Researcher: How does an antibody grip a surface where arginines and acidic residues lie right beside exposed hydrophobic side chains? That is the problem on this OmpR/PhoB-type domain-containing protein from Massilia.

The target is: MMGTMTRDERAGYTLSFADFDIEPRLRRLSRGGAVVRIGARAFDILWLLAEAPGQVLEHRYLLERAWAGRVVGEANLRVQIAALRRALDVEGVERYILNVPGRGYLLTAAVVRR

The starting Fv is: VH: EVQLVESGGGLVKPGGSLKLSCTASGFTFSSSYMSWVRQTPEKRLEWVAFIFPKGDLSYYPDTVKGRFTISRDNAENTLYLQMSSLKSEDTAIYYCARDRNDNFDYWGLGTTLTVSS VL: DIQMTQSPSSLSASLGGRVTITCKASQDIFKEIAWYQHKPGKGPRLLIHYASRLQPGIPSRFSGSGSGRDYSFSISNLEPEDVATYYCLQNIDSYSFGAGTKLELK

Folding the sequences together gives this model.
């Protein structure tokens, strides 16, 4: 990450959906207070999705933002989506990350910023 | 009990148009993602359209993009597929499907479109 | 684009027997695969999602397994109502169906 952090990043806000909490300043995902371990790229993708809940984030956008503009293939994105789906899996009932055919992904849950 | 009932199929000449309907019951239609999936005469299944619960966003494969329009009327619990510039390759049985967690978990019985001279 | 290669295209088996159908994905699909049963005059029926998770109400004689690119679907103790065409579907990136397998009884 280059440059100065925004005021929101410095203040340490939380993005919450269902039982999950995302704390960008701490780069931490938790469920019901317990830390959920995911890789750095998976975290960045979840953060992007949670900042724009219900919006389709296209493959290209996710690749550019999560890999800092490096040229990487869509296979790398699929690895991270699979990791996120496993981390967010609640007994197979809800997936939260929806495949939008031919376009990208979105987070289906309502997100509360606090 | 989830039910999906398609209608509106028929025989159409190449270049023609047809609108399919699907009436839904047994679930909260207005909260559901919906798709159309077709079965070709060769018995292959192909996804052809996807729509958001509010009807504000829709997506298509390249094979039908620009010719097919998916839409919904949530007050009438009805899904639509408007098809235009029809080709012989569009001949198929068209199924309405509920798209939940990226799976087509309920399907209708299908309605047949035949595109022939 | 992810292609699903399903085999065999058709098979015959005896009542009470066991059959196995395979799907090979052109890329890793991370168990994001579903299996459908399709009988003439009816809509397809979702049997299994996420490679091995049975849908509610589906008999346990249906099973699925696999990882990476290689997936299998099996029916044990075959019954007459199992005569159908079976399809796999990948759903990690868009939708791609296998070509189908027609199951007949001897």
């Amino acid at each position: 990450m280059m440059g100065t952090m925004t005021r929101d990043e410095r203040a340490g806000y939380t993005l919450s959906f269902a039982d999950f909490d995302i704390e960008p300043r701490l780069r931490r995902l938790s469920r019901g207070g317990a830390v959920v371990r995911i890789g750095a790229r998976a975290f960045d993708i979840l953060w992007l999705l949670a900042e724009a809940p219900g919006q389709v984030l296209e493959h290209r956008y996710l690749l550019e933002r999560a890999w800092a503009g490096r040229v990487v293939g869509e296979a790398n994105l699929r690895v991270q989506i699979a990791a996120l789906r496993r981390a967010l899996d609640v007994e197979g009932v809800e997936r939260y990350i929806l495949n939008v055919p031919g376009r990208g992904y979105l987070l289906t849950a309502a997100v509360v910023r606090r | 009990e989830v039910q999906l009932v398609e209608s509106g199929g028929g025989l159409v000449k190449p270049g023609g148009s047809l609108k399919l309907s699907c009436t839904a019951s047994g679930f909260t239609f207005s909260s559901s993602y919906m798709s159309w999936v077709r079965q070709t005469p060769e018995k292959r299944l192909e996804w052809v359209a996807f729509i958001f619960p509010k009807g504000d966003l829709s997506y298509y494969p390249d094979t039908v993009k620009g010719r097919f329009t998916i839409s919904r009327d949530n007050a009438e619990n009805t899904l639509y597929l408007q098809m235009s510039s029809l080709k012989s390759e569009d001949t198929a049985i068209y199924y309405c499907a509920r798209d939940r967690n990226d799976n087509f978990d309920y399907w209708g019985l299908g309605t047949t479109l035949t595109v022939s001279s | 684009d992810i292609q699903m290669t399903q085999s065999p295209s058709s098979l015959s088996a005896s009542l009470g027997g066991r059959v196995t159908i395979t799907c090979k994905a052109s890329q890793d699909i991370f168990k994001e695969i579903a299996w459908y049963q399709h009988k003439p005059g009816k809509g397809p029926r979702l049997l299994i999602h996420y490679a091995s998770r049975l849908q509610p109400g589906i008999p346990s004689r249906f099973s699925g397994s696999g990882s990476g690119r290689d997936y299998s679907f099996s029916i044990s103790n075959l019954e007459p109502e199992d005569v159908a065409t079976y399809y796999c579907l990948q759903n990690i990136d868009s939708y791609s169906f296998g070509a189908g397998t027609k199951l007949e009884l001897k």

Modeller: Structures and effects here are computed rather than measured, with each effect drawn from comparing predicted interfaces. H: and L: mark the antibody's heavy and light chains, target residues have no prefix, and numbering is sequential along each chain. Each mutant is built on, and compared with, the best design so far: the template.

Researcher: What does H:D102Q/L:F30D/L:R53K do?

Modeller: It is predicted to bind far worse, with no reliable pose. In the template, H:Asp102 in CDR-H3 forms a salt bridge with Arg85, L:Phe30 in CDR-L1 covers Arg78, Val79 and Ala82, and L:Arg53 in CDR-L2 pairs with Asp89. Neutralising the first or charging the second could be costly.

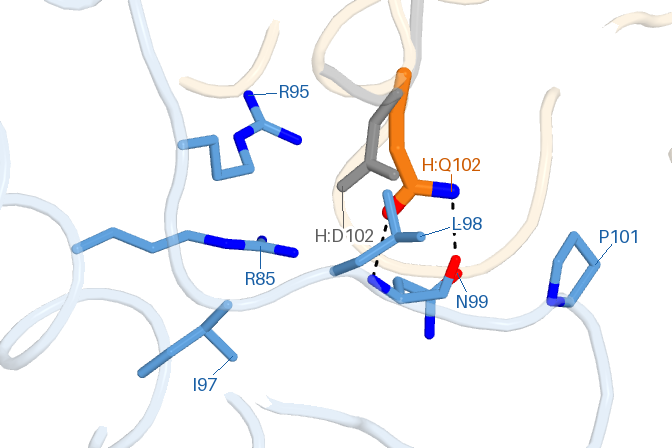
H:D102Q near Arg85, Arg95 and Asn99, with the old side chain gray, the new one orange and target residues blue. Each close-up shows one of several predicted models, with close polar atoms joined by dashes; only those that persist from model to model count as bonds in the text.

Researcher: And H:L57K?

Modeller: Predicted binding is improved, and this becomes the template. In CDR-H2, leucine only grazes Val56, while lysine brushes Gly54, Gln55 and Val56. H:Phe50 shifts from Pro101 to Val100. A polar residue may suit this rim, though the contacts don't clearly explain the gain.

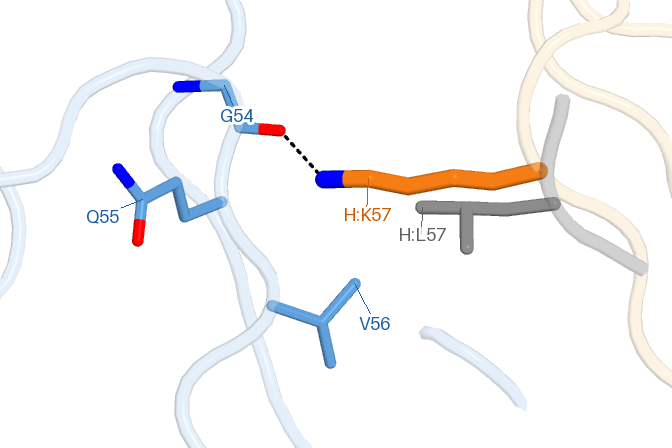
H:L57K beside Gly54, Gln55 and Val56.

Researcher: What about H:F50Y/H:D102L/L:H49E?

Modeller: The modelled interaction gets much weaker, and no dependable pose emerges. Leucine cannot reproduce H:Asp102's salt bridge or its hydrogen bond to the Asn99 backbone. The added hydroxyl near Val100 and the framework charge near Gly92 may also contribute.

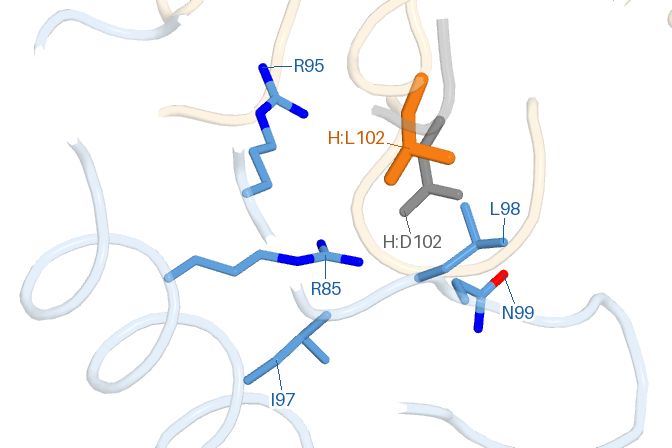
H:D102L with Arg85, Arg95, Leu98 and Asn99.

Researcher: How does L:F30I/L:S94E fare?

Modeller: It is expected to enhance affinity, so both substitutions carry forward. Isoleucine covers the same helical patch as phenylalanine, suggesting that a ring is unnecessary. In CDR-L3, L:Glu94 rests against Gly102, and the backbone hydrogen bond to Asn99 passes from L:Ser94 to L:Asp93. H:Asp102 also gains a salt bridge with Arg95. Neither substitution can be credited alone.

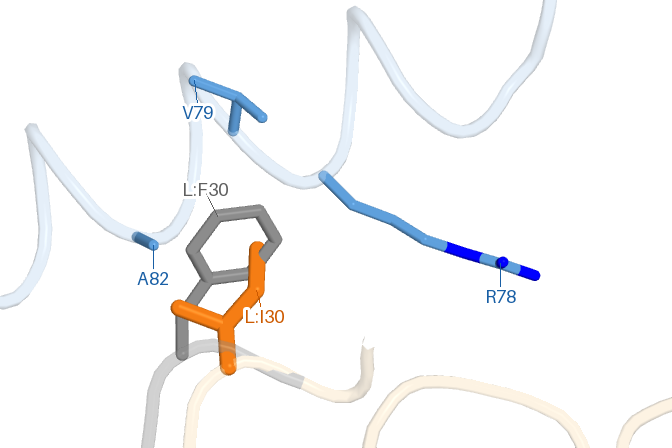
L:F30I against Arg78, Val79 and Ala82.

Researcher: And H:R100T/L:Y50W/L:Y95T?

Modeller: Predicted binding is reduced. L:Trp50 leans on Arg86 more than tyrosine does, but the small L:Thr95 gives up most of the packing on Pro101, and H:Thr100 loses a faint contact with Glu94. H:Asp102's bridge to Arg95 also goes. These losses plausibly outweigh the gain.

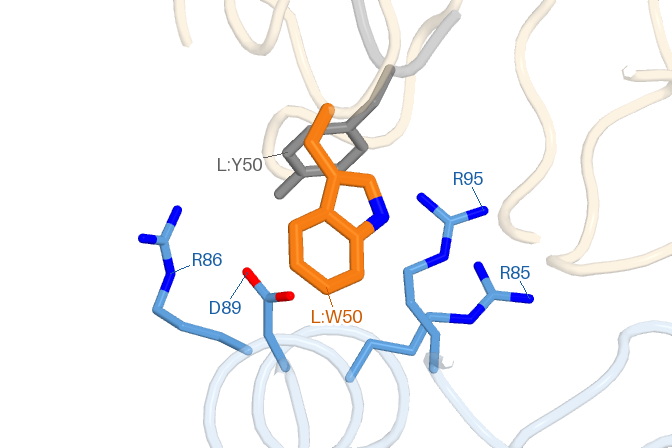
L:Y50W near Arg85, Arg86, Asp89 and Arg95.

Researcher: What happens with H:Y59L/L:I92K?

Modeller: It is far inferior by the score and cannot be placed with confidence. In the template, H:Tyr59 in CDR-H2 lies against Val100 and Arg103, and L:Ile92 against Arg78. Lysine beside that arginine may be repelled, while leucine offers less surface than tyrosine.

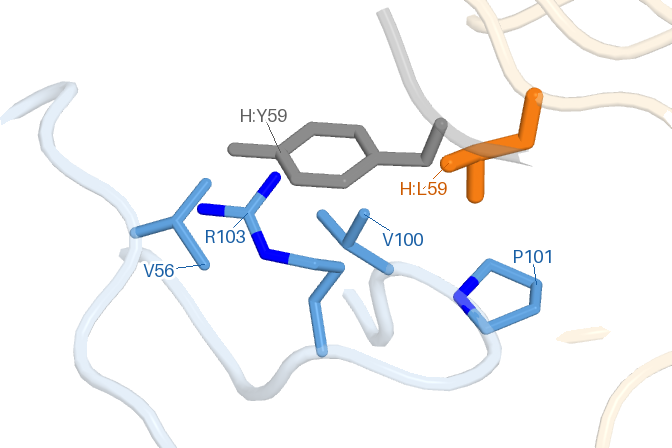
H:Y59L with Val56, Val100, Pro101 and Arg103.

Researcher: And H:D99N?

Modeller: This mutant is predicted to bind better and becomes the template. Neither residue at this CDR-H3 position keeps a steady hold on the target, so contacts don't explain it. Removing the charge might favor the loop's bound shape.

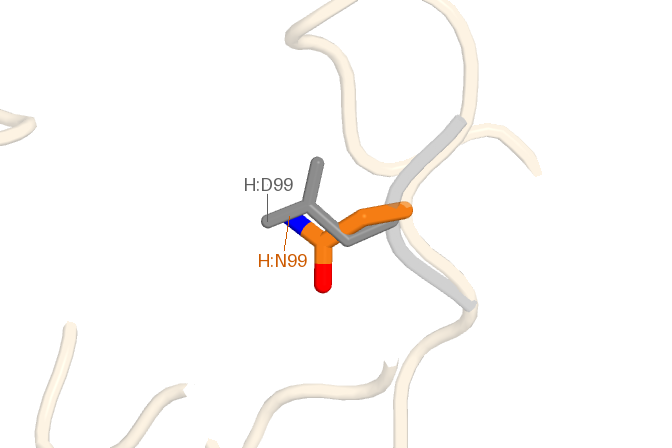
H:D99N, with no target residue close enough to draw.

Researcher: What does H:F50L/L:R53Y/L:D93S give?

Modeller: The modelled interaction gets weaker. L:Tyr53 trades the Asp89 salt bridge for contacts with Arg86 and Gly92, L:Ser93 touches Arg78 without pairing with its charge, and H:Leu50 sits on Val100 instead of Pro101. The lost charge pairs probably matter, despite a new one between H:Arg100 and Glu94.

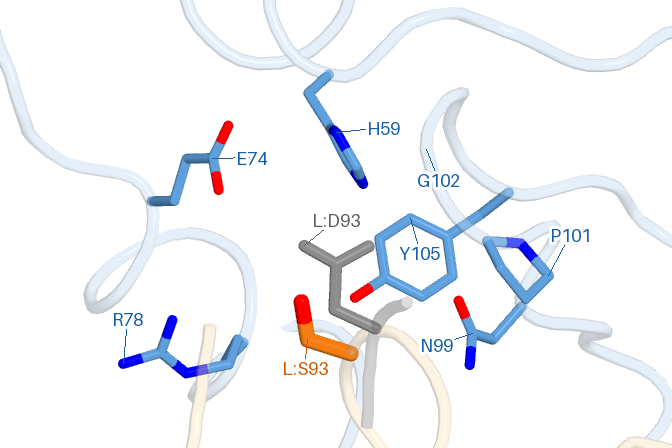
L:D93S among Glu74, Arg78, Asn99 and Gly102.

Researcher: How about H:Y33I/H:D102V?

Modeller: It is expected to reduce affinity sharply. H:Val102 lies against Arg85 and Arg95 but cannot balance their charges or hydrogen-bond to the Asn99 backbone as aspartate does. In CDR-H1, H:Ile33 meets Thr108 instead of Leu98. Packing alone seems a poor replacement for the polar network.

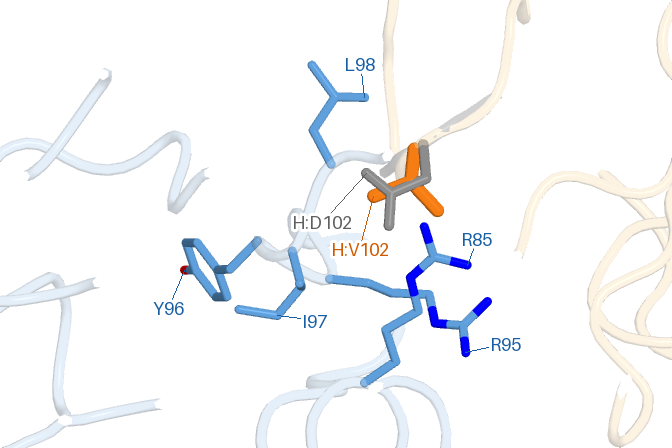
H:D102V near Arg85, Arg95 and Leu98, with the old binder laid onto the new pose.

Researcher: And L:I30L?

Modeller: Predicted binding is essentially unchanged, so the template keeps isoleucine. Both isomers contact Arg78, Val79 and Ala82, suggesting that this patch tolerates different hydrophobic shapes.

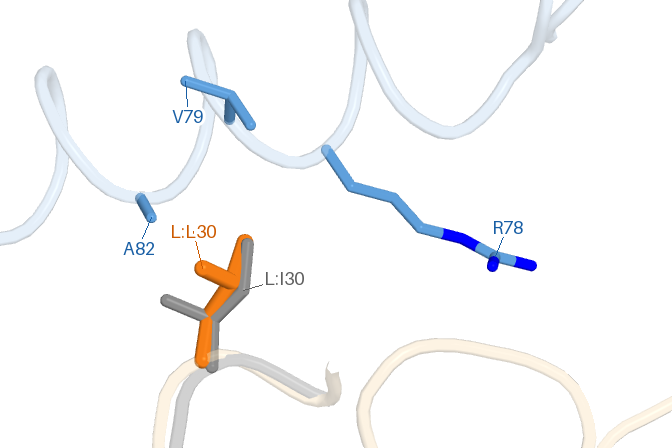
L:I30L beside Arg78, Val79 and Ala82.

Researcher: What about H:Y59R/L:R53F?

Modeller: It is predicted to bind much worse, and its pose is uncertain. Arginine in place of H:Tyr59 would bring positive charge toward Arg103, and phenylalanine cannot keep L:Arg53's bridge to Asp89. Either could be responsible.

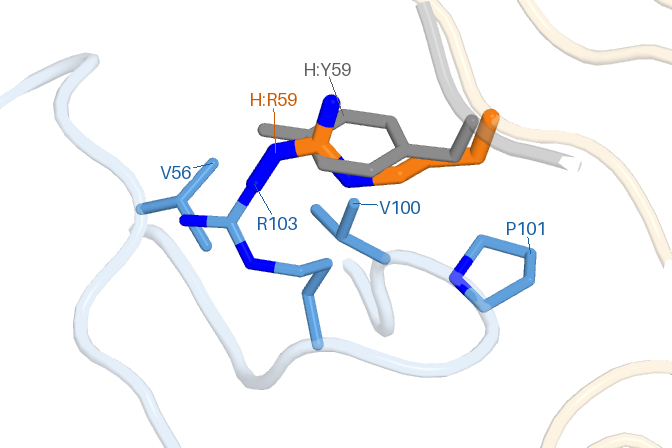
H:Y59R near Val100, Pro101 and Arg103.

Researcher: And H:Y59N/L:D93N?

Modeller: That mutant is inferior by the score. H:Asn59 still touches Arg103 and hydrogen-bonds to the Pro101 backbone, but leaves Val100. L:Asn93 keeps the hydrogen bonds to Asn99 and Gly102 and removes a like charge near Glu74, yet forfeits the Arg78 salt bridge. The losses apparently dominate.

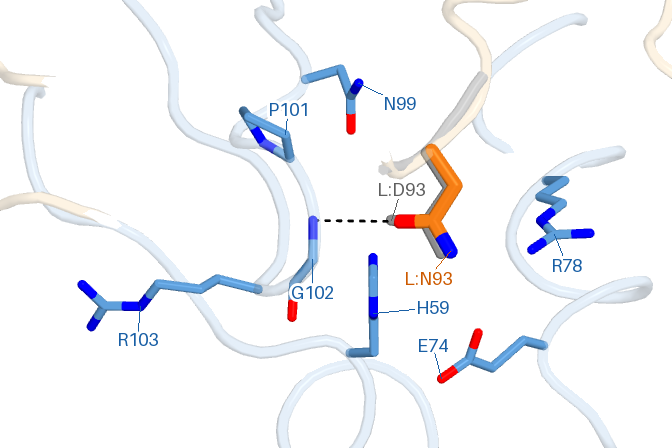
L:D93N with Glu74, Arg78, Asn99 and Gly102.

Researcher: What comes of H:F50I/H:F52D?

Modeller: Predicted binding is greatly reduced, leaving no trustworthy pose. In the template's CDR-H2, H:Phe50 rests on Pro101 and H:Phe52 covers Val56, Val100 and Leu106. Aspartate on that hydrophobic patch would probably shed water without finding a charged partner.

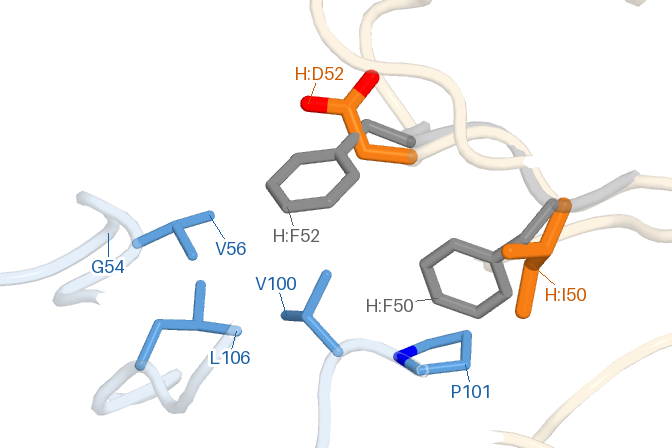
H:F50I/H:F52D near Val56, Val100, Pro101 and Leu106, with the mutant laid onto the template's pose.

Researcher: And H:Y33R/H:R100Y/L:I30L?

Modeller: The modelled interaction gets stronger, and all three enter the template. H:Arg33 keeps the Leu98 contact and adds a salt bridge to Glu94. H:Tyr100, replacing an arginine with no steady contact, also settles against Glu94, as does H:Asn101. L:Leu30 contacts Arg78 and Val79 but loses Ala82. Since L:I30L alone is neutral, the heavy-chain pair probably supplies the gain.

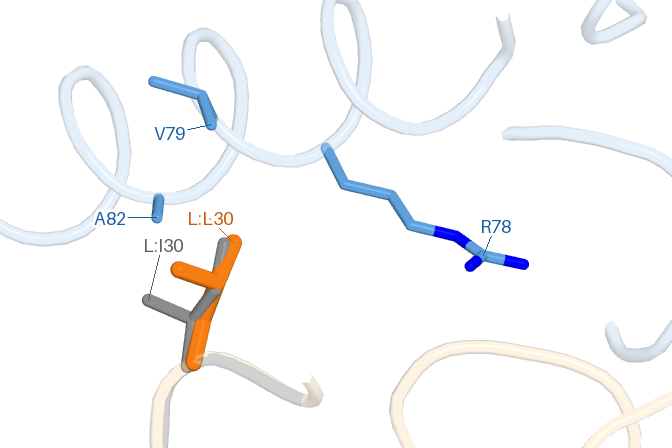
L:I30L with Arg78, Val79 and Ala82.

Researcher: How does H:Y59L/H:N99Q compare?

Modeller: It is expected to reduce affinity. H:Leu59 retains tyrosine's contacts with Val100 and Arg103, and H:Gln99 skims Glu94 just as asparagine now does, so the contacts leave this result unexplained.

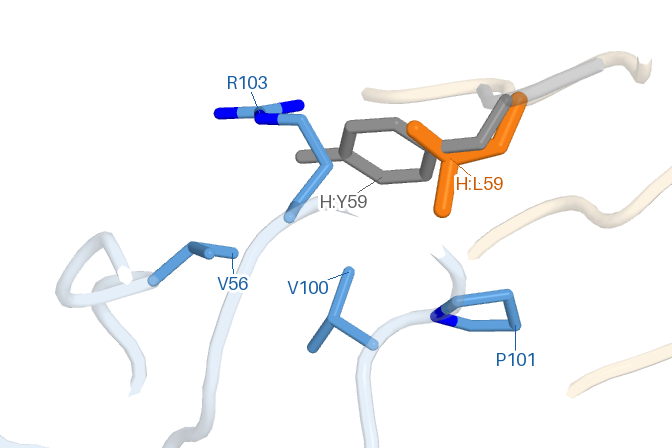
H:Y59L beside Val100, Pro101 and Arg103.

Researcher: And H:F50D?

Modeller: Predicted binding falls steeply. Aspartate hardly reaches Pro101, H:Arg33 loses Glu94 and Leu98, and H:Phe52 loses Val56. Exchanging this ring for a small charged group appears to disturb its neighbours too.

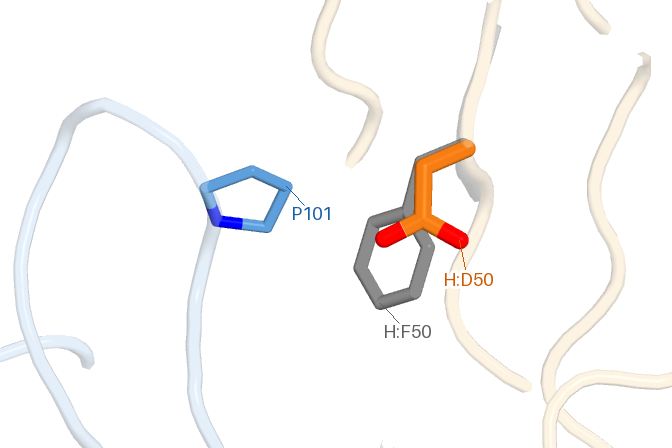
H:F50D next to Pro101.

Researcher: Which design is best overall?

Modeller: The one carrying H:Y33R/H:L57K/H:D99N/H:R100Y/L:F30L/L:S94E, which is predicted to bind far better than the start, with a confidently modelled interface.

Its sequence is: VH: EVQLVESGGGLVKPGGSLKLSCTASGFTFSSSRMSWVRQTPEKRLEWVAFIFPKGDKSYYPDTVKGRFTISRDNAENTLYLQMSSLKSEDTAIYYCARNYNDNFDYWGLGTTLTVSS VL: DIQMTQSPSSLSASLGGRVTITCKASQDILKEIAWYQHKPGKGPRLLIHYASRLQPGIPSRFSGSGSGRDYSFSISNLEPEDVATYYCLQNIDEYSFGAGTKLELK

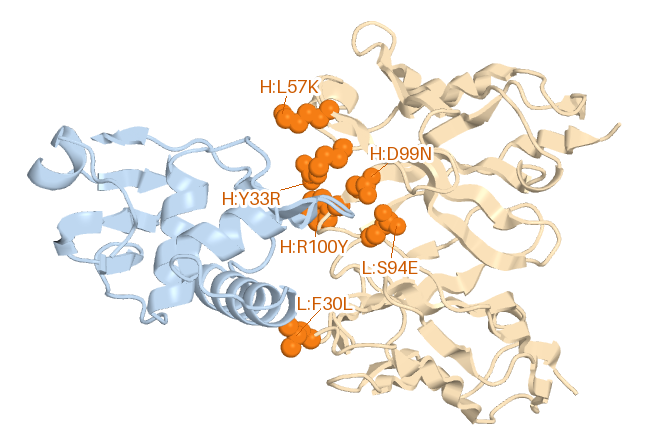
The whole final complex, with the target pale blue, the binder pale orange and side chains that differ from the start as orange spheres.

Researcher: So what does this target want from a binder?

Modeller: The predictions favor matched charges: H:Asp102 and L:Glu32 against Arg85 and Arg95, L:Asp93 against Arg78, L:Arg53 against Asp89, and H:Arg33, alongside H:Tyr100, against Glu94. They favor aromatic cover over Val56, Val100, Pro101 and Leu106, supplied by H:Phe50, H:Phe52, H:Tyr59 and L:Tyr95. Leucine and isoleucine serve about equally at L:30, while lysine is preferred to leucine at H:57, and asparagine to aspartate at H:99.

They argue against putting acids on hydrophobic patches, removing the acids that meet target arginines, or placing positive charges beside Arg78 and Arg103. Among these warnings, only H:F50D is isolated by a single substitution; the rest are inferred from combined changes.